Student: The part of the target that the binder covers is mostly helical, with a few loops alongside, and it mixes acidic residues with greasy ones. The target is the molybdenum ABC transporter ATP-binding protein from Alcaligenaceae, possibly just one domain of it.
Target sequence: MESTTPALAIAALVHESAEYADEFLYAFIQDLQAQDKNILGVIQAHPEVSFAYGSQMGIVDLSTGAYLSIAQDLGKHNTSCCLDAEAVSNASTILQAARMQSPDLLIVNRFGKLEAEGDGFADEMLEIMSEGTPMLTVVAERFLPQWREFTGGLATEIAPDSAALHQWYDQAVTKQPNA
Starting binder, 77 residues: SLRAIIRRLSPAKQEIVARFPGALPFVFRLFVRAARRRYAPPGASEGGRRRARRLIAEKRRRYARIGETMVRRLARQ

Backbone model:
């Protein structure tokens, strides 16, 4: 059974290695910004691949370049890589504000274990999808079944490849003029 | 009603509605399970149980609005 490309301007950058995939994501965002595209949202920064967003692991607001959280400040005991509640709330507020600006593309940190359970950024993603704002997120291969259920199979899945990201953006995100 | 609006959509848009807003009850149930596990596990305080109930009720309303937004957007296109 062949899968078909969905009609929604929603994509997942799919990875086996988050650091490797994020390298392509950061380069892609920088390429679009160099073309004066309005790219908003939040990203996960890694020390070795995200020098444009600082040298610390954490979550960054694309509109300001400011960190919402830094990994060493997430000294939680009962989870291995969860954001604290304040950082999640701040990212949610940023995403809500970004939606109101009709950006060319909205980056949502990632779809992972929390989102697969209907928590984390799941609500924001569902709202973005319902409103038609172009969205790109990052999904580990192990969460693909949950991602496909979450999106109803309506999203494009993209391997870590700069040409594939640009092709998706050009074909799916470029809006036709409305009369 | 939303059902009347959906019936008047093109077949392609009806497929989108069936795939996306039709999946919202499933995603909502996943949230309910997680919220109860986090805030109302066995032995939880009444405060924890009340928090879980409030979060679930708020989420139900939010998902209803999400589904309506998608349907109405597709009808405007």
């Amino acid at each position: 059974m062949e899968s078909t490309t969905p009609a929604l301007a929603i994509a997942a950058l799919v990875h086996e290695s988050a650091e490797y995939a994020d390298e392509f994501l950061y380069a892609f965002i920088q390429d679009l910004q160099a073309q004066d595209k309005n790219i908003l949202g939040v990203i996960q920064a890694h020390p070795e691949v995200s020098f444009a967003y600082g040298s610390q692991m954490g979550i960054v607001d694309l509109s300001t370049g400011a960190y919402l959280s830094i990994a060493q400040d997430l000294g939680k005991h009962n989870t291995s890589c969860c954001l604290d509640a304040e950082a999640v709330s701040n990212a949610s507020t940023i995403l809500q504000a970004a939606r109101m600006q009709s950006p060319d593309l909205l980056i949502v940190n990632r779809f992972g274990k929390l989102e697969a359970e209907g928590d984390g950024f799941a609500d924001e993603m569902l709202e973005i999808m319902s409103e038609g704002t172009p969205m790109l997120t990052v999904v580990a291969e192990r969460f693909l079944p949950q991602w496909r259920e979450f999106t109803g199979g309506l999203a494009t899945e993209i391997a870590p490849d700069s040409a594939a990201l640009h092709q998706w953006y050009d074909q799916a995100v470029t809006k036709q003029p409305n009369a | 009603s939303l059902r009347a609006i959906i019936r008047r959509l093109s077949p392609a848009k009806q497929e989108i509605v069936a795939r996306f807003p039709g999946a919202l009850p499933f995603v909502f149930r996943l949230f309910v399970r997680a919220a109860r596990r986090r805030y109302a596990p066995p032995g939880a305080s009444e405060g924890g149980r009340r928090r879980a109930r409030r979060l679930i009720a708020e989420k139900r309303r939010r998902y209803a609005r999400i589904g309506e937004t998608m349907v109405r957007r597709l009808a405007r296109q």

Tutor: Three features of that surface matter. The target's L126 and M129 offer a greasy strip, with L154 and F150 nearby. Acids surround it: E117, D119, D123, E127, E131 and E149. Loops at P6, G118, G132 and G152 fill the edges. The binder lies across this with its second and third helices. From helix 2, F20 and L24 reach the target's L126; from helix 3, K59 and R62 form salt bridges with D123, and Y63 hydrogen-bonds to it. Both the structures and the verdicts on binding are computed, the verdicts from scoring the interfaces of predicted models; nothing here is measured.

Student: Start with F26Y and R73H together. F26 is in helix 2 against the target's E149, and R73 is near the end of helix 3. What happens?

Tutor: The predicted effect is neutral, so the starting design remains the current lead. Y26 keeps the contact with E149. R73 hydrogen-bonds to the backbone of the target's M129 and S130; H73 does so to the backbone of E131 instead, and stays against E131 and G132. Probably one polar contact stands in for another.

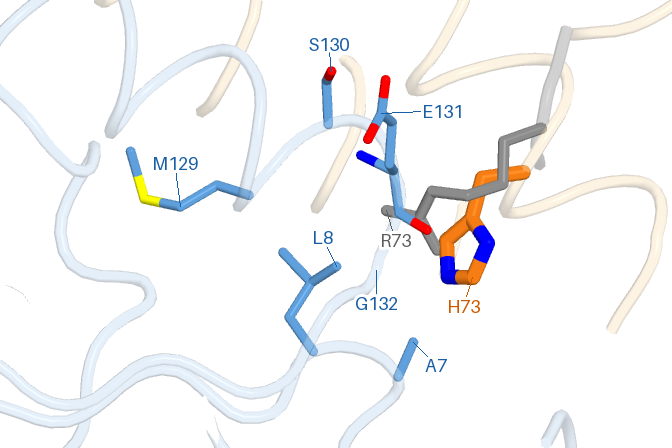
R73H near the target's M129, S130, E131 and G132, with the old side chain in gray, the new one in orange and target residues in blue. Only one of the repeated predictions is pictured each time, with dashes for its possible hydrogen bonds; a bond that most other predictions lack is treated as absent in the text.

Student: Next, K59H with I66K, both in helix 3. K59 pairs with the target's D123, and I66 rests against L126 and E127.

Tutor: This pair is predicted to bind much worse, and the lead is unchanged. The model cannot place either new side chain reliably, so the old contacts have no dependable replacement. A likely factor is charge: histidine is mostly neutral, a weaker partner than lysine for D123. The two mutations came together, so neither can be blamed alone.

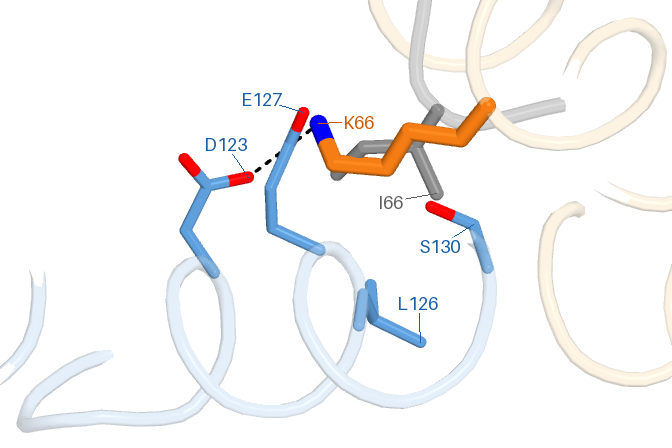
I66K beside the target's D123, L126, E127 and S130.

Student: What about F26Y again, now with A34L? A34 is further along helix 2 and has no lasting contact with the target.

Tutor: The design is predicted to bind better, and both mutations enter the current lead. Y26 again stays on the target's E149, while L34 now reaches D119. The larger side chain may fill space that alanine left open. F26Y was also in the neutral pair, which makes A34L the likelier contributor, but nothing isolates it.

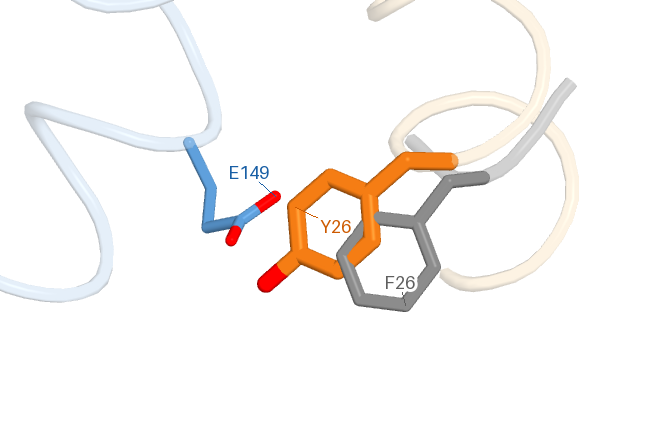
F26Y facing the target's E149.

Student: On that lead, try V32A and R73H. V32 is in helix 2 without a steady target contact.

Tutor: Worse binding is predicted, so neither mutation is kept. A32 touches the target no more than V32 did, and H73 trades the hydrogen bonds to the backbone of M129 and S130 for one to the backbone of E131. Elsewhere, the binder's V27 leaves the target's L126 and R38 loses its salt bridge with D119. That lost charge pairing may matter, though the model doesn't show which mutation caused it.

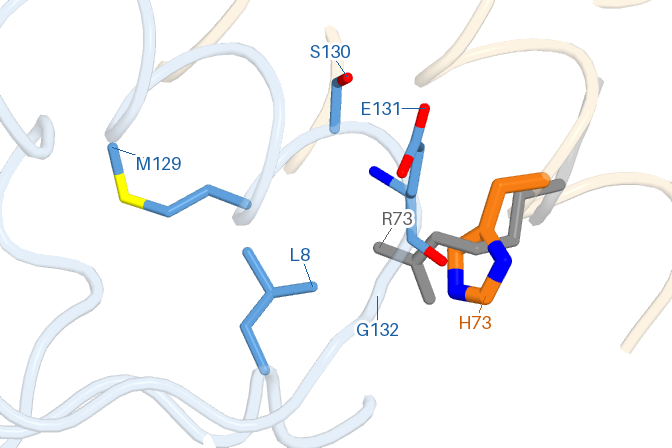
R73H, tried alongside V32A, with the target's M129, S130, E131 and G132.

Student: Does R73H do any differently with R3Q? R3 is in helix 1, away from the target.

Tutor: The predicted effect is again negative, and the lead stands. Neither R3 nor Q3 has a steady contact with the target, and H73 makes the same switch to the backbone of E131 as before. These contacts don't explain why the result falls below the lead.

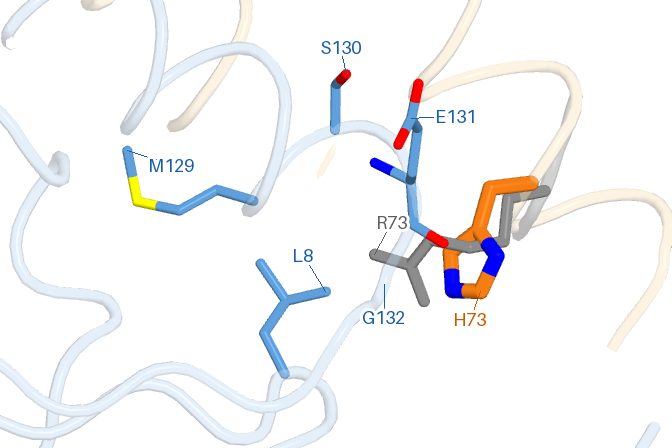
R73H, tried alongside R3Q, with the target's M129, S130, E131 and G132.

Student: Consider K59Q and M70I. M70, in helix 3, rests on the target's L8 and S130.

Tutor: The prediction is much worse binding, and the lead doesn't move. Q59 can still hydrogen-bond to the target's D123, but the salt bridge is gone. I70 keeps S130 and loses L8, and the binder's I16 also lets go of L154. Losing the positive charge opposite D123 is a plausible reason, with M70I as a possible accomplice.

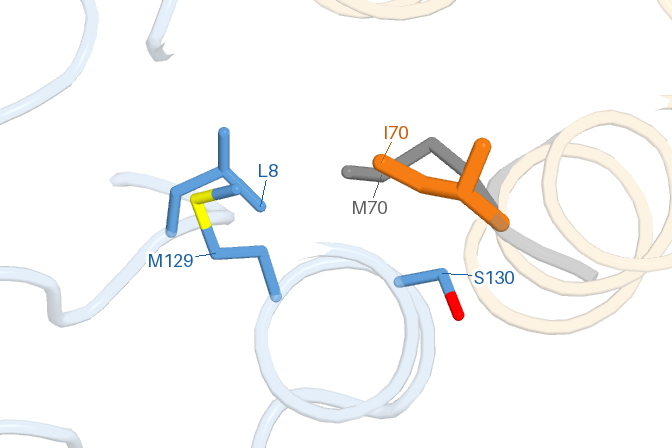
M70I near the target's L8, M129 and S130.

Student: Now F20H and R73M. F20 sits in helix 2 over the target's L126, M129 and S130.

Tutor: Together they are predicted to bind much worse, so the lead keeps F20 and R73. H20 has only a faint hold on L126 and M129 and none on S130. M73 still touches E131 and G132 but makes no hydrogen bond. New contacts from the binder's K13 to P6 and A23 to F150 don't rescue it. The more polar histidine probably suits this greasy spot poorly.

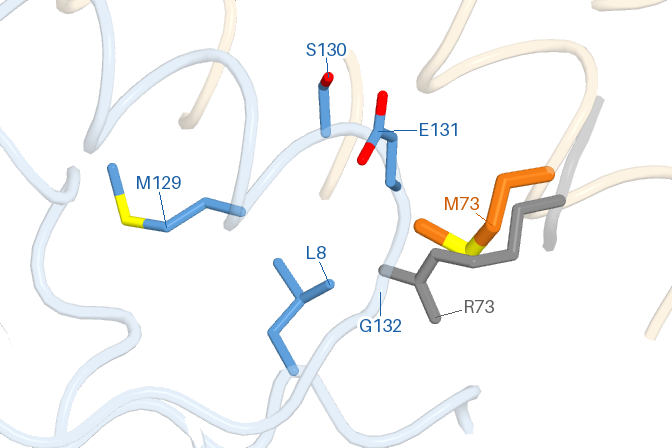
R73M near the target's M129, S130, E131 and G132.

Student: And L24W with L34H? L24 touches the target's L126, and L34 touches D119.

Tutor: Binding is predicted to get worse, and both leucines stay. W24 loses L126 altogether, while H34 gains a hydrogen bond to D119. Tryptophan may simply be too bulky for the space L24 occupies, but the pairing leaves the share of each mutation open.

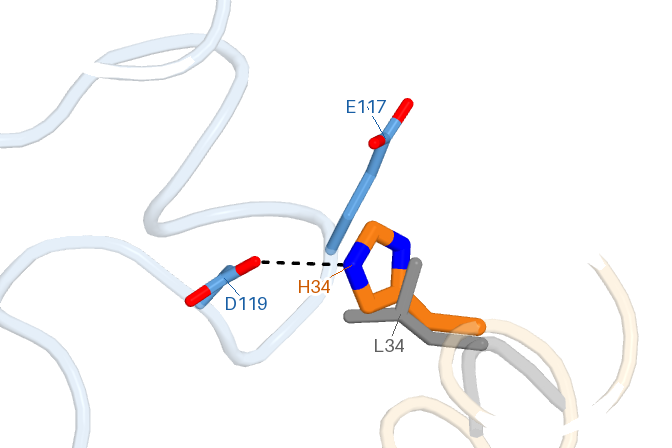
L34H near the target's E117 and D119.

Student: Next come L30Q and R73H. L30 lies in helix 2 against the target's E117.

Tutor: This one is predicted to bind better, and both mutations join the lead. Q30 keeps its place against E117, where a polar side chain may suit an acid better than leucine does. H73 again hydrogen-bonds to the backbone of E131. The binder's K59 gains a hydrogen bond to the backbone of G118, though R19 loses one to the backbone of G152 and V27 leaves L126. R73H had not helped in its earlier pairings, so its share here is uncertain.

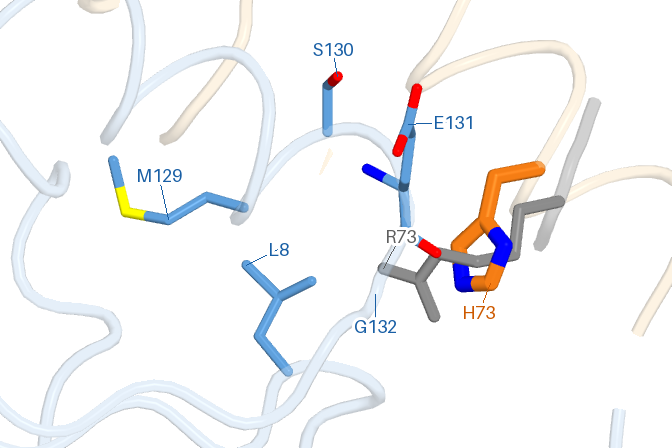
R73H, tried alongside L30Q, with the target's M129, S130, E131 and G132.

Student: What if A23Q and L34K are made together? A23 has only light contact with the target's E149, F150 and G152.

Tutor: The predicted effect is negative, and the lead is unchanged. Q23 is no better anchored than A23. K34 does form salt bridges with E117 and D119, but the binder's R37 loses its own with E117 and R38 loses its own with D119. The new lysine may be competing for acids that the arginines already serve, so the added charge brings little net gain.

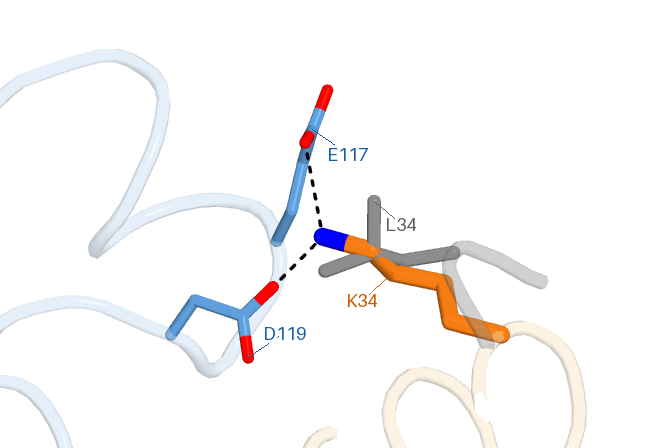
L34K between the target's E117 and D119.

Student: Try I16F and A23N, both in helix 2. I16 touches the target's P6 and L154.

Tutor: They are predicted to bind worse, and neither is carried forward. F16 keeps P6 and L154 and adds L8, while N23 touches E149 and G152 only lightly. The binder's A12 reaches T4 and R19 regains its bond to the backbone of G152, but H73 drops its hydrogen bond to E131. With more contacts gained than lost, the model gives no clear reason for the decline.

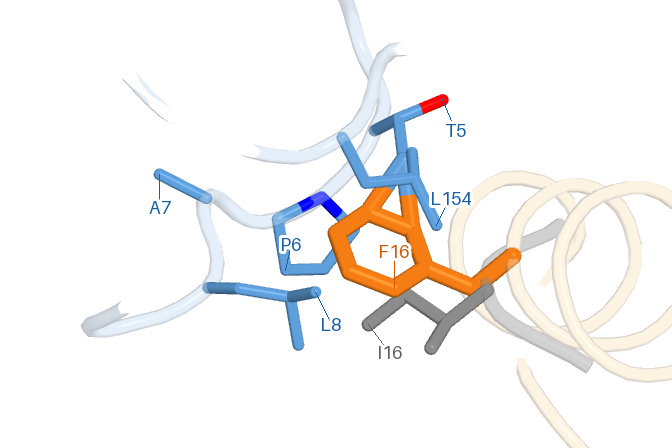
I16F near the target's P6, L8 and L154.

Student: Then R19W with A23L. R19 rests against the target's G152 and L154.

Tutor: Much worse binding is the prediction, so the lead keeps R19 and A23. Yet W19 touches F150 and T151 as well as G152 and L154, and L23 settles on L126 and F150. On contacts alone this should look like an improvement, so they don't explain the result. Two larger side chains may crowd the same stretch of helix, but that is only a guess.

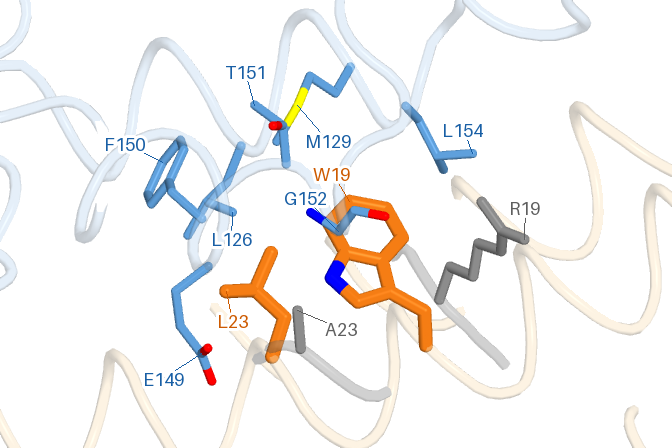
R19W and A23L near the target's L126, F150, T151, G152 and L154.

Student: How about F20Y and K59I? That is a gentler change at F20, and another loss of charge at K59.

Tutor: The outcome is predicted to be much worse, and the lead stays put. Neither Y20 nor I59 can be placed with confidence. K59 had a salt bridge with the target's D123 and a hydrogen bond to the backbone of G118, neither of which isoleucine's side chain can make. That loss probably contributes, though F20Y may too.

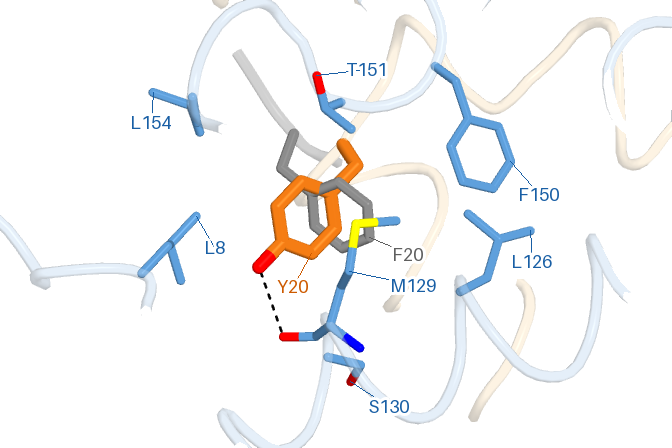
F20Y near the target's L126, M129 and S130.

Student: Now P21A and V32A, both in helix 2. Neither side chain has a steady target contact.

Tutor: The pair is predicted to bind better and becomes part of the current lead. The new alanines don't touch the target either. Around them, the binder's R19 hydrogen-bonds to the backbone of G152 and V27 returns to L126, while K59 loses its bond to the backbone of G118. Proline generally fits poorly inside a helix and alanine fits well, so a steadier helix 2 is a reasonable inference. V32A was in a losing pair earlier, and the credit stays undivided.

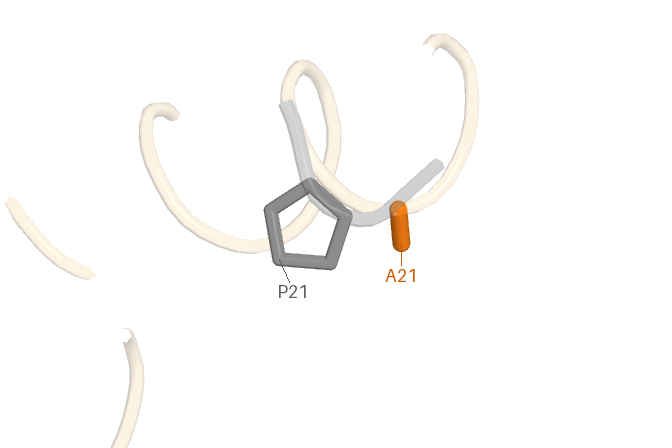
P21A in helix 2, with no target residue close enough to be drawn.

Student: Take F31V and Y63M. F31 touches the target's G118 and shares a backbone hydrogen bond with E117; Y63 touches D123 and L126.

Tutor: The predicted effect is strongly negative, and both aromatics remain in the lead. V31 keeps G118, but the backbone bond with E117 is no longer seen. M63 stays on L126 and loses both the contact and the hydrogen bond to D123. Methionine cannot replace tyrosine's hydroxyl group, which probably accounts for part of the drop.

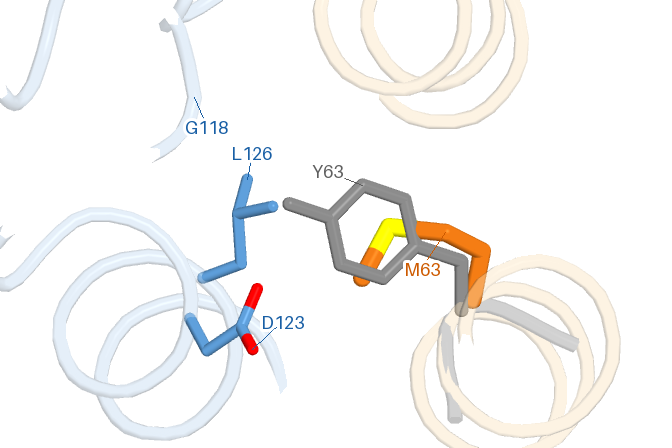
Y63M near the target's G118, D123 and L126.

Student: What do M70F and H73F do at the end of helix 3?

Tutor: Hardly anything: predicted binding is level with the lead, which stays as it was. F70 holds the target's L8 and S130 just as M70 did. F73 keeps E131 and G132 without the hydrogen bond. The binder's E15 also leaves P6, and R19 loses its bond to G152. This edge apparently tolerates an aromatic ring in place of a polar one.

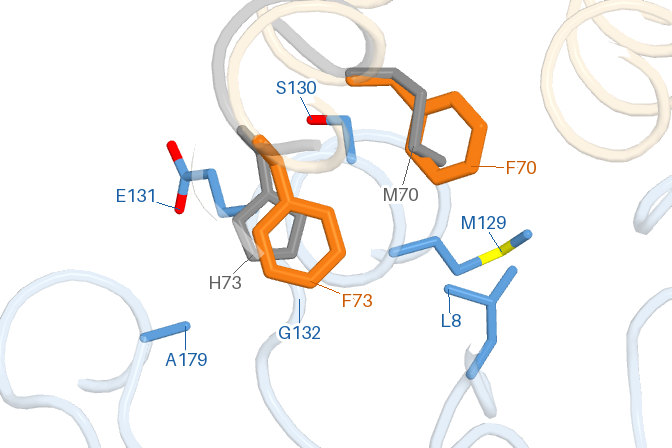
M70F and H73F near the target's L8, S130, E131 and G132.

Student: And L24F with R65Y? R65 is in helix 3 without a steady target contact.

Tutor: Worse binding is predicted, and the lead holds. F24 still touches the target's L126, and Y65 touches the target no more than R65 did. The binder's A23 gains F150 and K59 regains the backbone of G118, but V27 leaves L126 and Y63 leaves D123. The larger ring at 24 may disturb its neighbors, though R65Y is not ruled out.

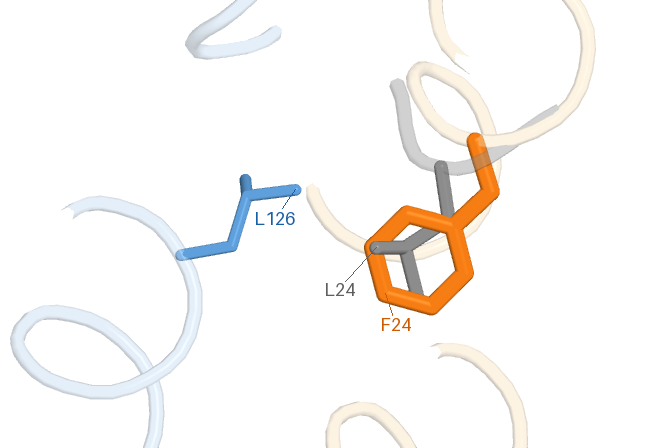
L24F facing the target's L126.

Student: So which design is the overall best?

Tutor: The lead formed when P21A and V32A were added. Relative to the start it carries P21A, F26Y, L30Q, V32A, A34L and R73H, and it is predicted to bind much better.
Final binder: SLRAIIRRLSPAKQEIVARFAGALPYVFRQFARLARRRYAPPGASEGGRRRARRLIAEKRRRYARIGETMVRHLARQ

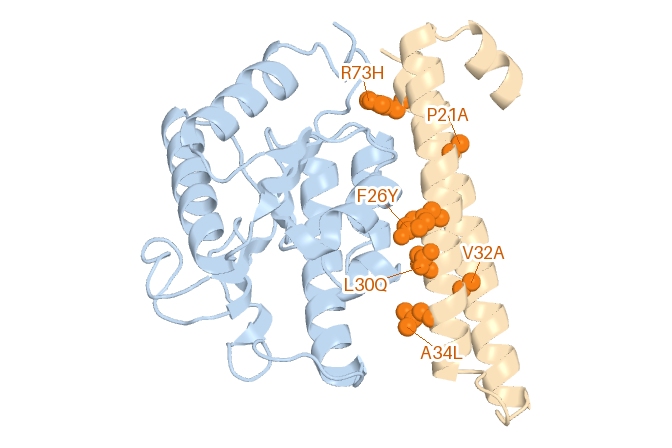
The whole final complex, with the target in pale blue, the binder in pale orange and the side chains that differ from the start as orange spheres.

Student: What does this target want from a binder, then?

Tutor: The predictions favor a greasy core with positive charge beside it. At the core, F20 covers the target's L126, M129 and S130, and both polar replacements, histidine and tyrosine, were in much worse pairs. L24 does best as leucine, since the larger tryptophan and phenylalanine both came with losses.

Next to the core, position 59 calls for a lysine facing D123. Histidine, glutamine and isoleucine all fell in much worse pairs, though never alone. Y63 adds a hydrogen bond to D123, which methionine cannot make. R62 has salt bridges with D123, E124 and E127, and R37 and R38 pair with E117 and D119; these arginines look valuable but were never mutated.

Along the rest of helix 2, glutamine at 30 suits E117, and leucine at 34 is favored over histidine or lysine. Position 23 seems best left as a small alanine, since glutamine, asparagine and leucine were all in losing pairs. Alanine at 21 and 32 is favored without touching the target, which is a reminder that the helix itself matters. The end of helix 3 is more forgiving: position 70 accepts methionine or phenylalanine, and 73 accepts histidine or phenylalanine.

What to avoid is removing the charge at 59, putting polar groups at 20, or adding bulk just to gain contacts: R19W with A23L touched more of the target and was still predicted to bind much worse. Because the mutations came in pairs, these remain leanings to be tested one at a time.